# Nanobody replacements at the interface with a Rieske protein

The target is a Rieske (2Fe-2S) protein from Alicyclobacillaceae.

Target sequence: MSTPLLAPVMVPVCPVDELPPGRRLLIEADRLQIVITNVDGRLYAFRNVCPHQGAPLMCGPITGTMVASAPHQYEYGCDNEIVRCPLHGWEFHMATGKSVAQRDTVSIKTYPVETNAEHILIQLPRQPENFAVHSAR

Starting nanobody binder, numbered sequentially: EVQLVESGGGVVQPGGSLRLSCVASRIFTDSNLLAWYRQTPGNQRDWLATIFGKKIATYADSVKGRFTVSRDNAKNTVYLQMNSLRPEDTALYYCRDSTTSYWGQGTLVTVSS

Structure prediction before any mutation:
Amino acid sequence: MSTPLLAPVMVPVCPVDELPPGRRLLIEADRLQIVITNVDGRLYAFRNVCPHQGAPLMCGPITGTMVASAPHQYEYGCDNEIVRCPLHGWEFHMATGKSVAQRDTVSIKTYPVETNAEHILIQLPRQPENFAVHSAR
Amino acid sequence: EVQLVESGGGVVQPGGSLRLSCVASRIFTDSNLLAWYRQTPGNQRDWLATIFGKKIATYADSVKGRFTVSRDNAKNTVYLQMNSLRPEDTALYYCRDSTTSYWGQGTLVTVSS
């Protein structure tokens, strides 16, 4: 029985200065495509696939959304916490991957991101055989 | 503070290879991030590669496939193997570990015919 298959691994992405606020990078880890982005100093990483028809989230806007505030009332909130699918506008919390709307069973996969010694690292479930970071404009 | 000394630079023809070394004044552990940078006159230092743990390495697009970073913790040394060198690789090369706040002297690589 192999214990290392159960241990996540931290993989360096780039120096912090390579991902300033407002920039996104695309990570290819074997067959996974992962968006990593810096939103006002907060780092998020999520799979580059919307569960609705597989549209790439790399091109999706980062916004807020309408949230419940009092019984039967909604207000704009969660500013800069939401990624929106560019195809049909499905919205997801970047921190948790959870859908904003009443599609509680729909989510995107997210990945923990850490900063260590002025480098950004991403936690993956295993060490990838192929790992690349692209500044897809 | 940790002192890092780069070596292994020299003059090489295009297409050639060099291996750079970086020796630290204290013992590296698997928790150290070790990175290589280079600098040409009048420009900022460019990040090239980072290694974390024993074998987890990430490369800048400009050097991926040509350069390989590795480490030997027993010798307190990190290496940069540079293959298929081009004239634009001519630069001062520096290493940096996660605990240092200053740069060493670097080692000069010149790629010329």

All structures and binding outcomes here are computed predictions, not measurements.

## CDR2 and its neighbours around target Pro12 and His119

Upon Phe52Arg + Ile56Asn + Arg96Gln in the binder, the complex is predicted to form far less readily, so the starting design remains the baseline. In CDR2, Phe52 rests against target Met10, Pro12 and Leu121, and Ile56 against target Val11, Pro12 and Gln127, while Arg96 in CDR3 grazes target Glu118. The variant cannot be placed reliably, plausibly because polar side chains suit this largely nonpolar patch poorly.

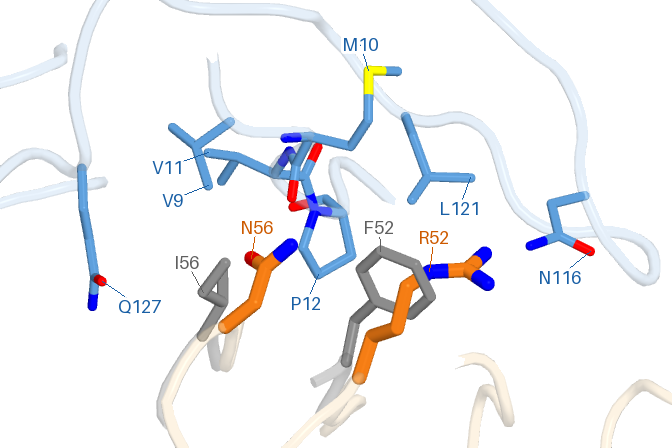
Phe52Arg + Ile56Asn overlaid on the baseline pose, with old side chains gray, new ones orange and target residues, including Pro12 and Leu121, blue. Dashes in these pictures mark polar contacts in a single prediction; some don't hold up in repeat predictions, and the text doesn't count them.

It would seem that Leu33Met + Ile56Met leaves predicted affinity higher, and the variant becomes the baseline. In CDR1, Leu33 touches target Pro12, Asn116, His119 and Leu121, of which Met33 keeps only His119. Binder Met56 retains target Val11 and Gln127 but not Pro12, and binder Thr50 and Phe52 also lose some packing. Binder Thr58, however, gains a hydrogen bond to the backbone of target Val13. Flexible methionines may let the interface settle more favorably, although the contacts alone do not explain the gain.

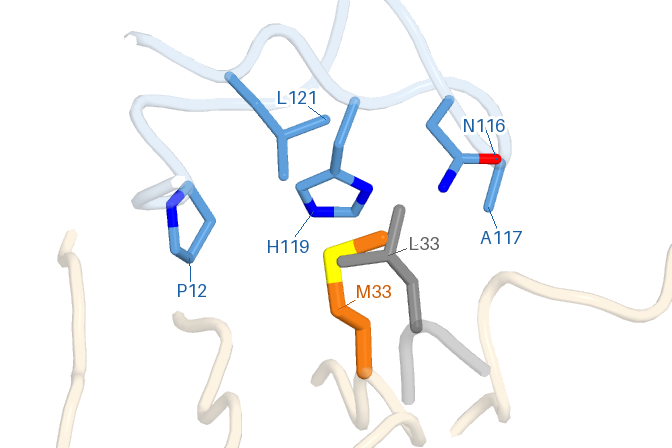
Leu33Met beside target Pro12, Asn116, His119 and Leu121.

Of the two, the baseline and the Thr50His + Ala57Leu + Thr99Tyr variant, the better predicted binder is by far the baseline. Binder Thr50 hydrogen-bonds to target His119, whereas binder Ala57 and Thr99 merely brush target Phe131 and Ala117, respectively. Every replacement adds bulk, so crowding may explain why no dependable complex emerges.

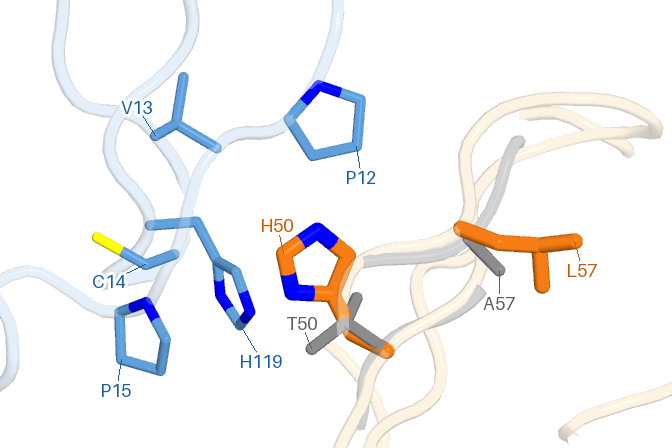
Thr50His + Ala57Leu overlaid on the baseline pose near target Pro12 and His119.

Under Ser31Tyr + Met56Ile, modelled affinity goes down sharply. Binder Ser31 has no persistent target contact, and Met56 lies against target Val11 and Gln127. The variant's placement is uncertain. The starting design accommodates Ile56, which casts suspicion on the large tyrosine, but this step does not separate the two.

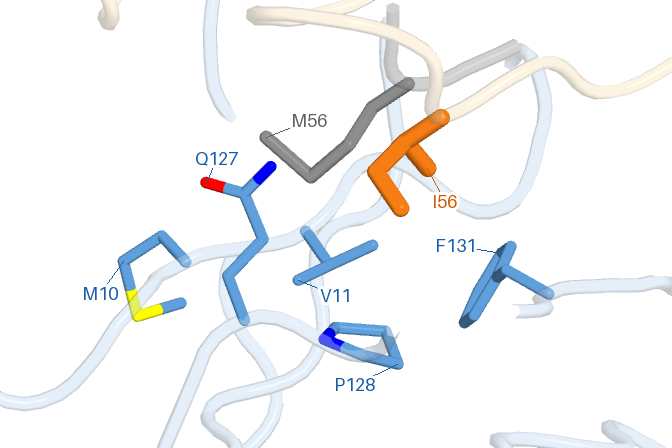
Met56Ile near target Val11, Gln127 and Phe131.

The predicted effect of Met33His + Thr50Asn + Thr58Met on binding is strongly negative. The step alters binder Met33 and Thr50, both against target His119, and removes the hydroxyl of Thr58, which bonds to the backbone of target Val13. Disturbing both sites together may be why the variant finds no clear orientation.

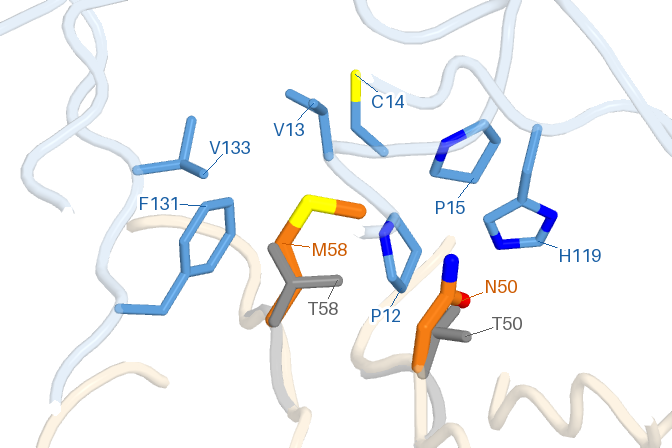
Thr50Asn + Thr58Met overlaid on the baseline pose near target Val13 and His119.

Upon Met33Ile + Phe52Thr + Met56Gln, the complex is expected to form much less readily, and its geometry is unresolved. In the baseline these binder positions cover target His119, Pro12 and Val11, respectively. Losing the aromatic ring and introducing an amide probably weakens that nonpolar cover.

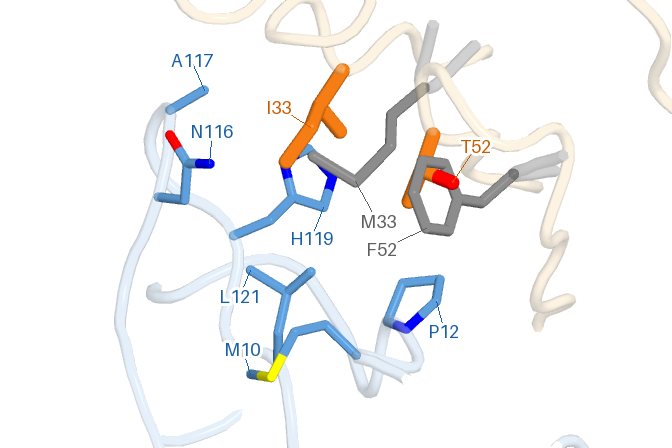
Met33Ile + Phe52Thr beside target Pro12, His119 and Leu121.

## CDR3 at target Glu118 and CDR2 along the target strand

It would seem that Arg96Ser + Thr99Ser leaves computed affinity far lower. Binder Arg96 forms a salt bridge with target Glu118 in the current baseline, while Thr99 only skims target Ala117. Serine has neither the charge nor the reach of arginine, so loss of the bridge is the likelier reason that the variant has no credible placement.

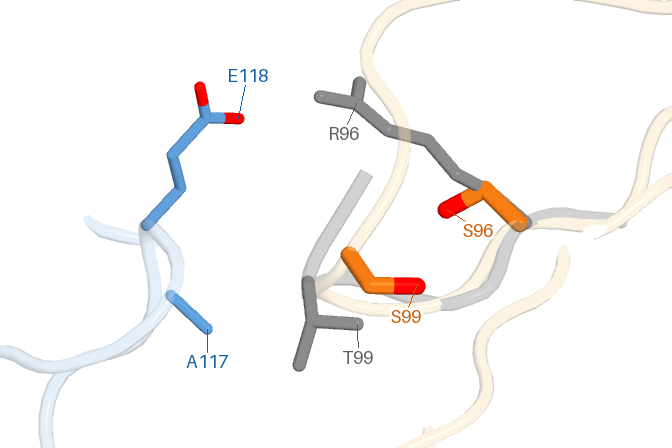
Arg96Ser + Thr99Ser overlaid on the baseline pose at target Ala117 and Glu118.

Between the baseline and the Met56Gln + Thr58Ser + Ser98Glu variant, the baseline is predicted to bind much better. The new contacts are uncertain. Serine keeps the hydroxyl of binder Thr58 but lacks its methyl group for packing against target Val13, and Gln56 brings polarity toward target Val11. Binder Ser98 lightly touches target Ala117 and His119, so glutamate there may be repelled by the intervening Glu118.

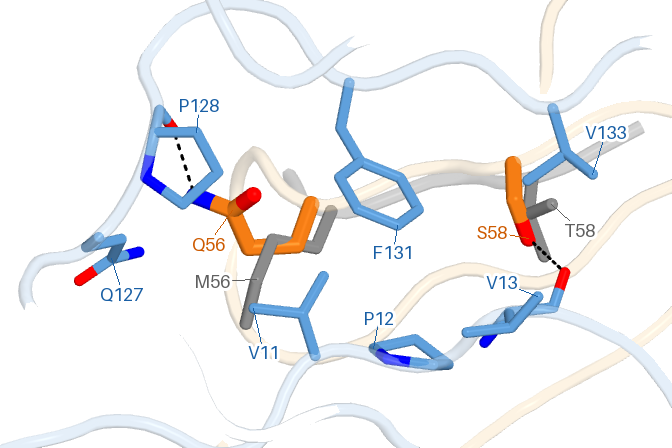
Met56Gln + Thr58Ser near target Val11, Val13 and Gln127.

Under Met33Tyr + Thr58Met, predicted affinity falls steeply, and no well-defined complex results. Tyrosine may be too bulky beside target His119, and methionine has no hydroxyl to offer the backbone of target Val13. Either replacement could be responsible.

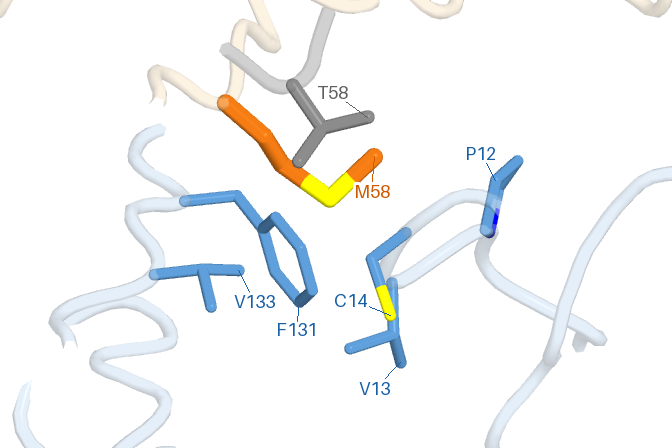
Thr58Met near target Val13, Phe131 and Val133.

The modelled effect of Met56Phe + Ala57Leu + Ser98Tyr on binding is severely negative. A rigid ring replaces the flexible chain against target Val11 and Gln127, and two small binder residues at the margin become large. The variant docks unconvincingly, perhaps for lack of room.

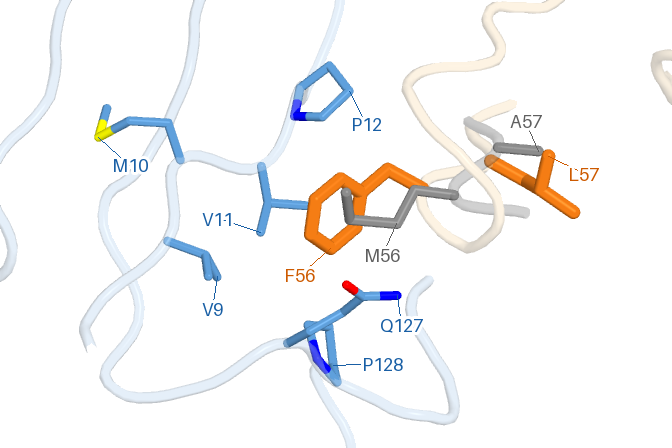
Met56Phe + Ala57Leu overlaid on the baseline pose near target Val11 and Gln127.

Upon Thr50Leu + Phe52His, the complex is predicted to form far less readily, with no trustworthy arrangement. A leucine side chain cannot reproduce the hydrogen bond from binder Thr50 to target His119, and histidine offers target Pro12 a smaller, more polar ring. Both changes may contribute.

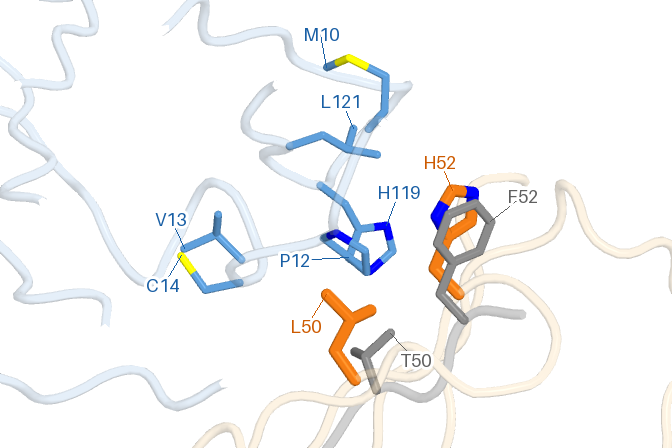
Thr50Leu + Phe52His beside target Pro12, His119 and Leu121.

## The loop periphery and the central contacts

It would seem that Leu34Met + Lys55Gly + Ser101Gly leaves predicted affinity higher, and all three replacements enter the baseline. Binder Lys55 only grazes target Gln127, and none of the new residues touches the target consistently. Elsewhere, binder Met33 gains packing with target Ala117, Phe52 with target Leu121, and Met56 with target Pro12. The benefit appears indirect, possibly because glycine lets the loops adjust.

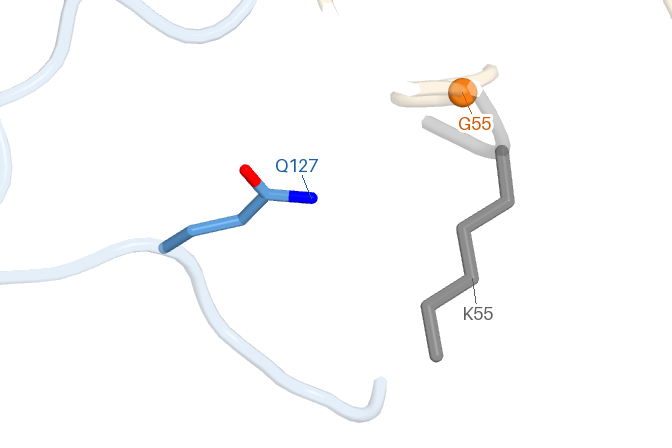
Lys55Gly near target Gln127.

Of the new baseline and its Met33Leu + Met56Ile variant, the better predicted binder is the baseline. Binder Leu33 keeps target Ala117 and His119 but loses Leu121, while Ile56 retains the partners of Met56. Binder Thr58 shifts its hydrogen bond from the backbone of target Val13 to that of Pro12. Despite some added packing by binder Thr50 and Thr58, framework Trp47 loses target Glu18 and framework Asp61 loses its bond to the backbone of target Ser135. The branched side chains may seat the binder differently, consistent with the earlier preference for the methionine pair.

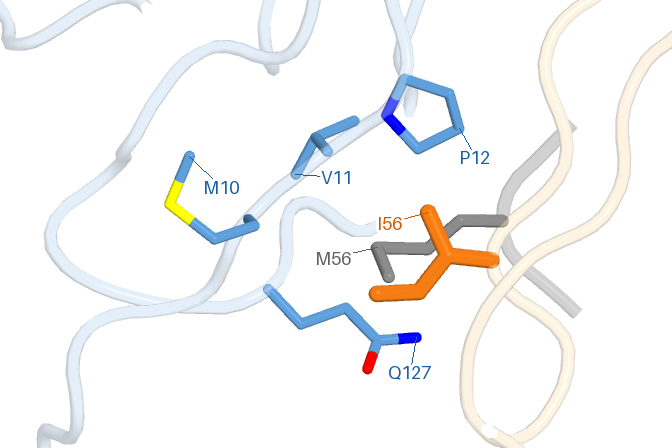
Met56Ile beside target Val11, Pro12 and Gln127.

Under Phe28Leu + Asn32Asp + Thr100Lys, computed affinity goes up, and the variant becomes the baseline. These CDR1 and CDR3 positions make no lasting target contact before or after. Binder Met56 now reaches target Val9, however, and binder Ser98 hydrogen-bonds to target Glu118. A change in loop shape is a reasonable inference, though no single replacement can be credited.

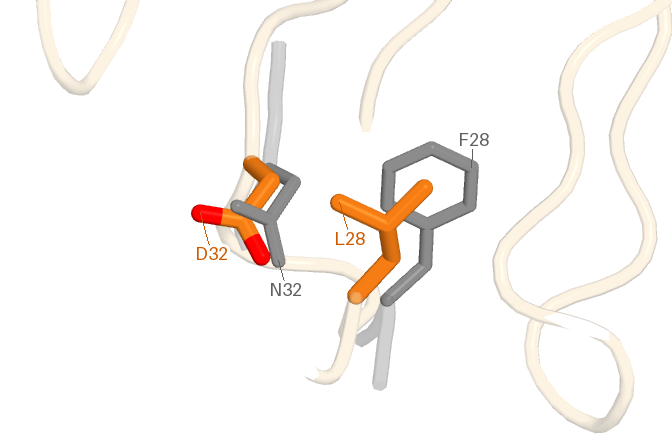
Phe28Leu + Asn32Asp, with no target residue close enough to be drawn.

## Binder position 58 and the contacts at target Glu118

The predicted effect of Phe52Ile + Thr58Val + Ser98Val on binding is strongly negative. Binder Ile52 keeps target Pro12 but loses Leu121. Val58 adds packing with target Phe131 and Val133, and Val98 with target His119, but the hydrogen bonds to target Val13 and Glu118 disappear. Binder Met33 also loses target Ala117, and the binder's Lys54 backbone loses its bond to target Gln127. Valine resembles threonine in shape but has no hydroxyl, and the extra nonpolar contact apparently cannot offset these losses.

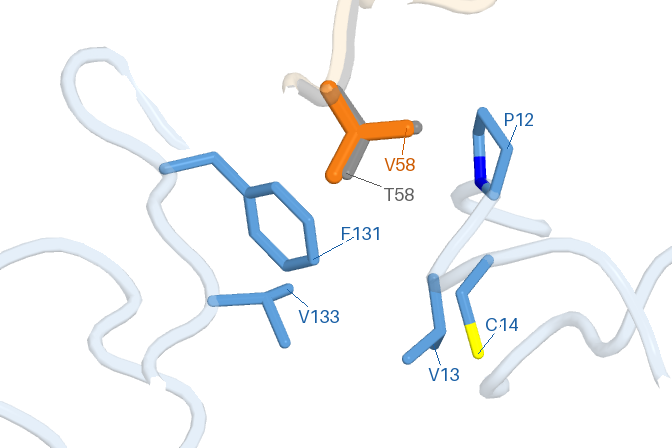
Thr58Val among target Pro12, Val13, Phe131 and Val133.

Upon Met33Glu + Thr58Gly + Arg96Glu, the complex is expected to form much less readily and cannot be modelled with assurance. Binder Glu33 puts a charge where methionine meets target Ala117, His119 and Leu121, and Gly58 removes the side chain facing target Val13. Binder Glu96 probably turns the salt bridge with target Glu118 into a repulsion.

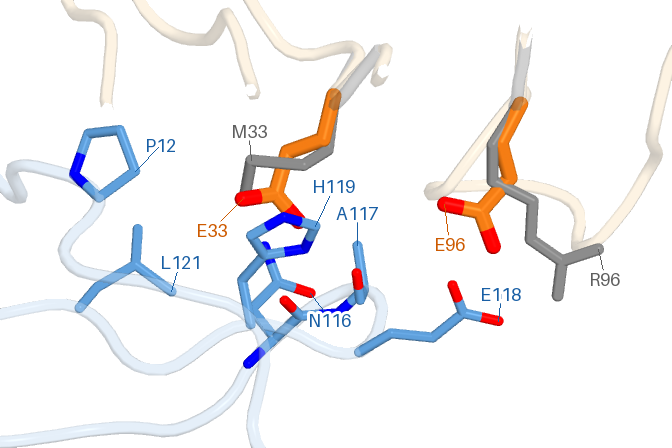
Met33Glu + Arg96Glu overlaid on the baseline pose near target Glu118, His119 and Leu121.

It would seem that Thr58Tyr + Arg96Tyr leaves predicted affinity far lower, with the binding geometry undetermined. The hydroxyl of binder Tyr58 likely extends too far to keep the bond to the backbone of target Val13, and neutral Tyr96 cannot form a salt bridge with target Glu118.

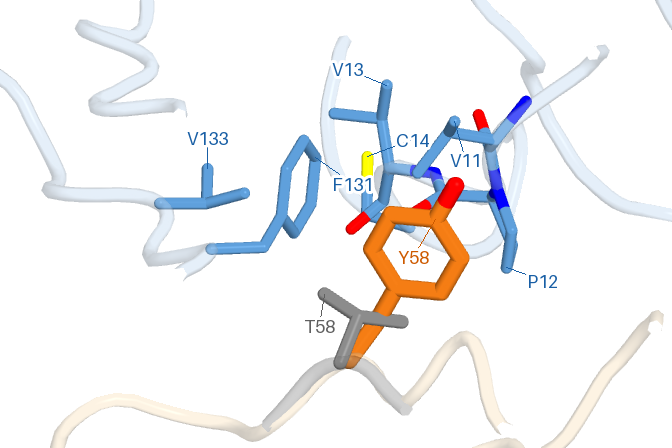
Thr58Tyr overlaid on the baseline pose near target Val13, Phe131 and Val133.

## The whole interface

The best design carries Phe28Leu + Asn32Asp + Leu33Met + Leu34Met + Lys55Gly + Ile56Met + Thr100Lys + Ser101Gly. It is predicted to bind far better than the start, through a confidently modelled interface.

Final sequence: EVQLVESGGGVVQPGGSLRLSCVASRILTDSDMMAWYRQTPGNQRDWLATIFGKGMATYADSVKGRFTVSRDNAKNTVYLQMNSLRPEDTALYYCRDSTKGYWGQGTLVTVSS

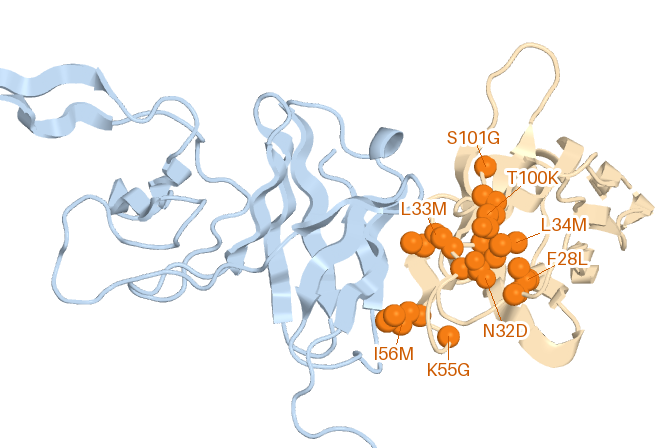
The final complex, with the target pale blue, the binder pale orange and side chains that differ from the start as orange spheres.

The predictions favor a binder with a flexible nonpolar centre: Met33 against target Ala117, His119 and Leu121, and Met56 against target Val9, Val11, Pro12 and Gln127, alongside aromatic Phe52 over target Pro12 and Leu121. Around it they favor small hydroxyl side chains, with binder Thr50 bonding to target His119, Thr58 to the backbone of target Val13, and Ser98 to target Glu118. That glutamate also pairs with the binder's positively charged Arg96.

Further contacts come from binder positions that no step varies. Trp47 lies on target Cys14, Pro15 and Glu18, while hydrogen bonds link the Lys54 backbone to target Gln127, Asp61 to target Ser135, and Lys64 to target Val133 and His134.

The predictions disfavor combinations that put polar or charged residues at binder positions 33, 52 and 56, enlarge positions 50, 57, 58 or 98, or give up Thr58 or Arg96. Replacements outside the direct contacts can help, apparently by adjusting how the contacting residues sit. Because every step combines replacements, the preference at any single position remains an inference.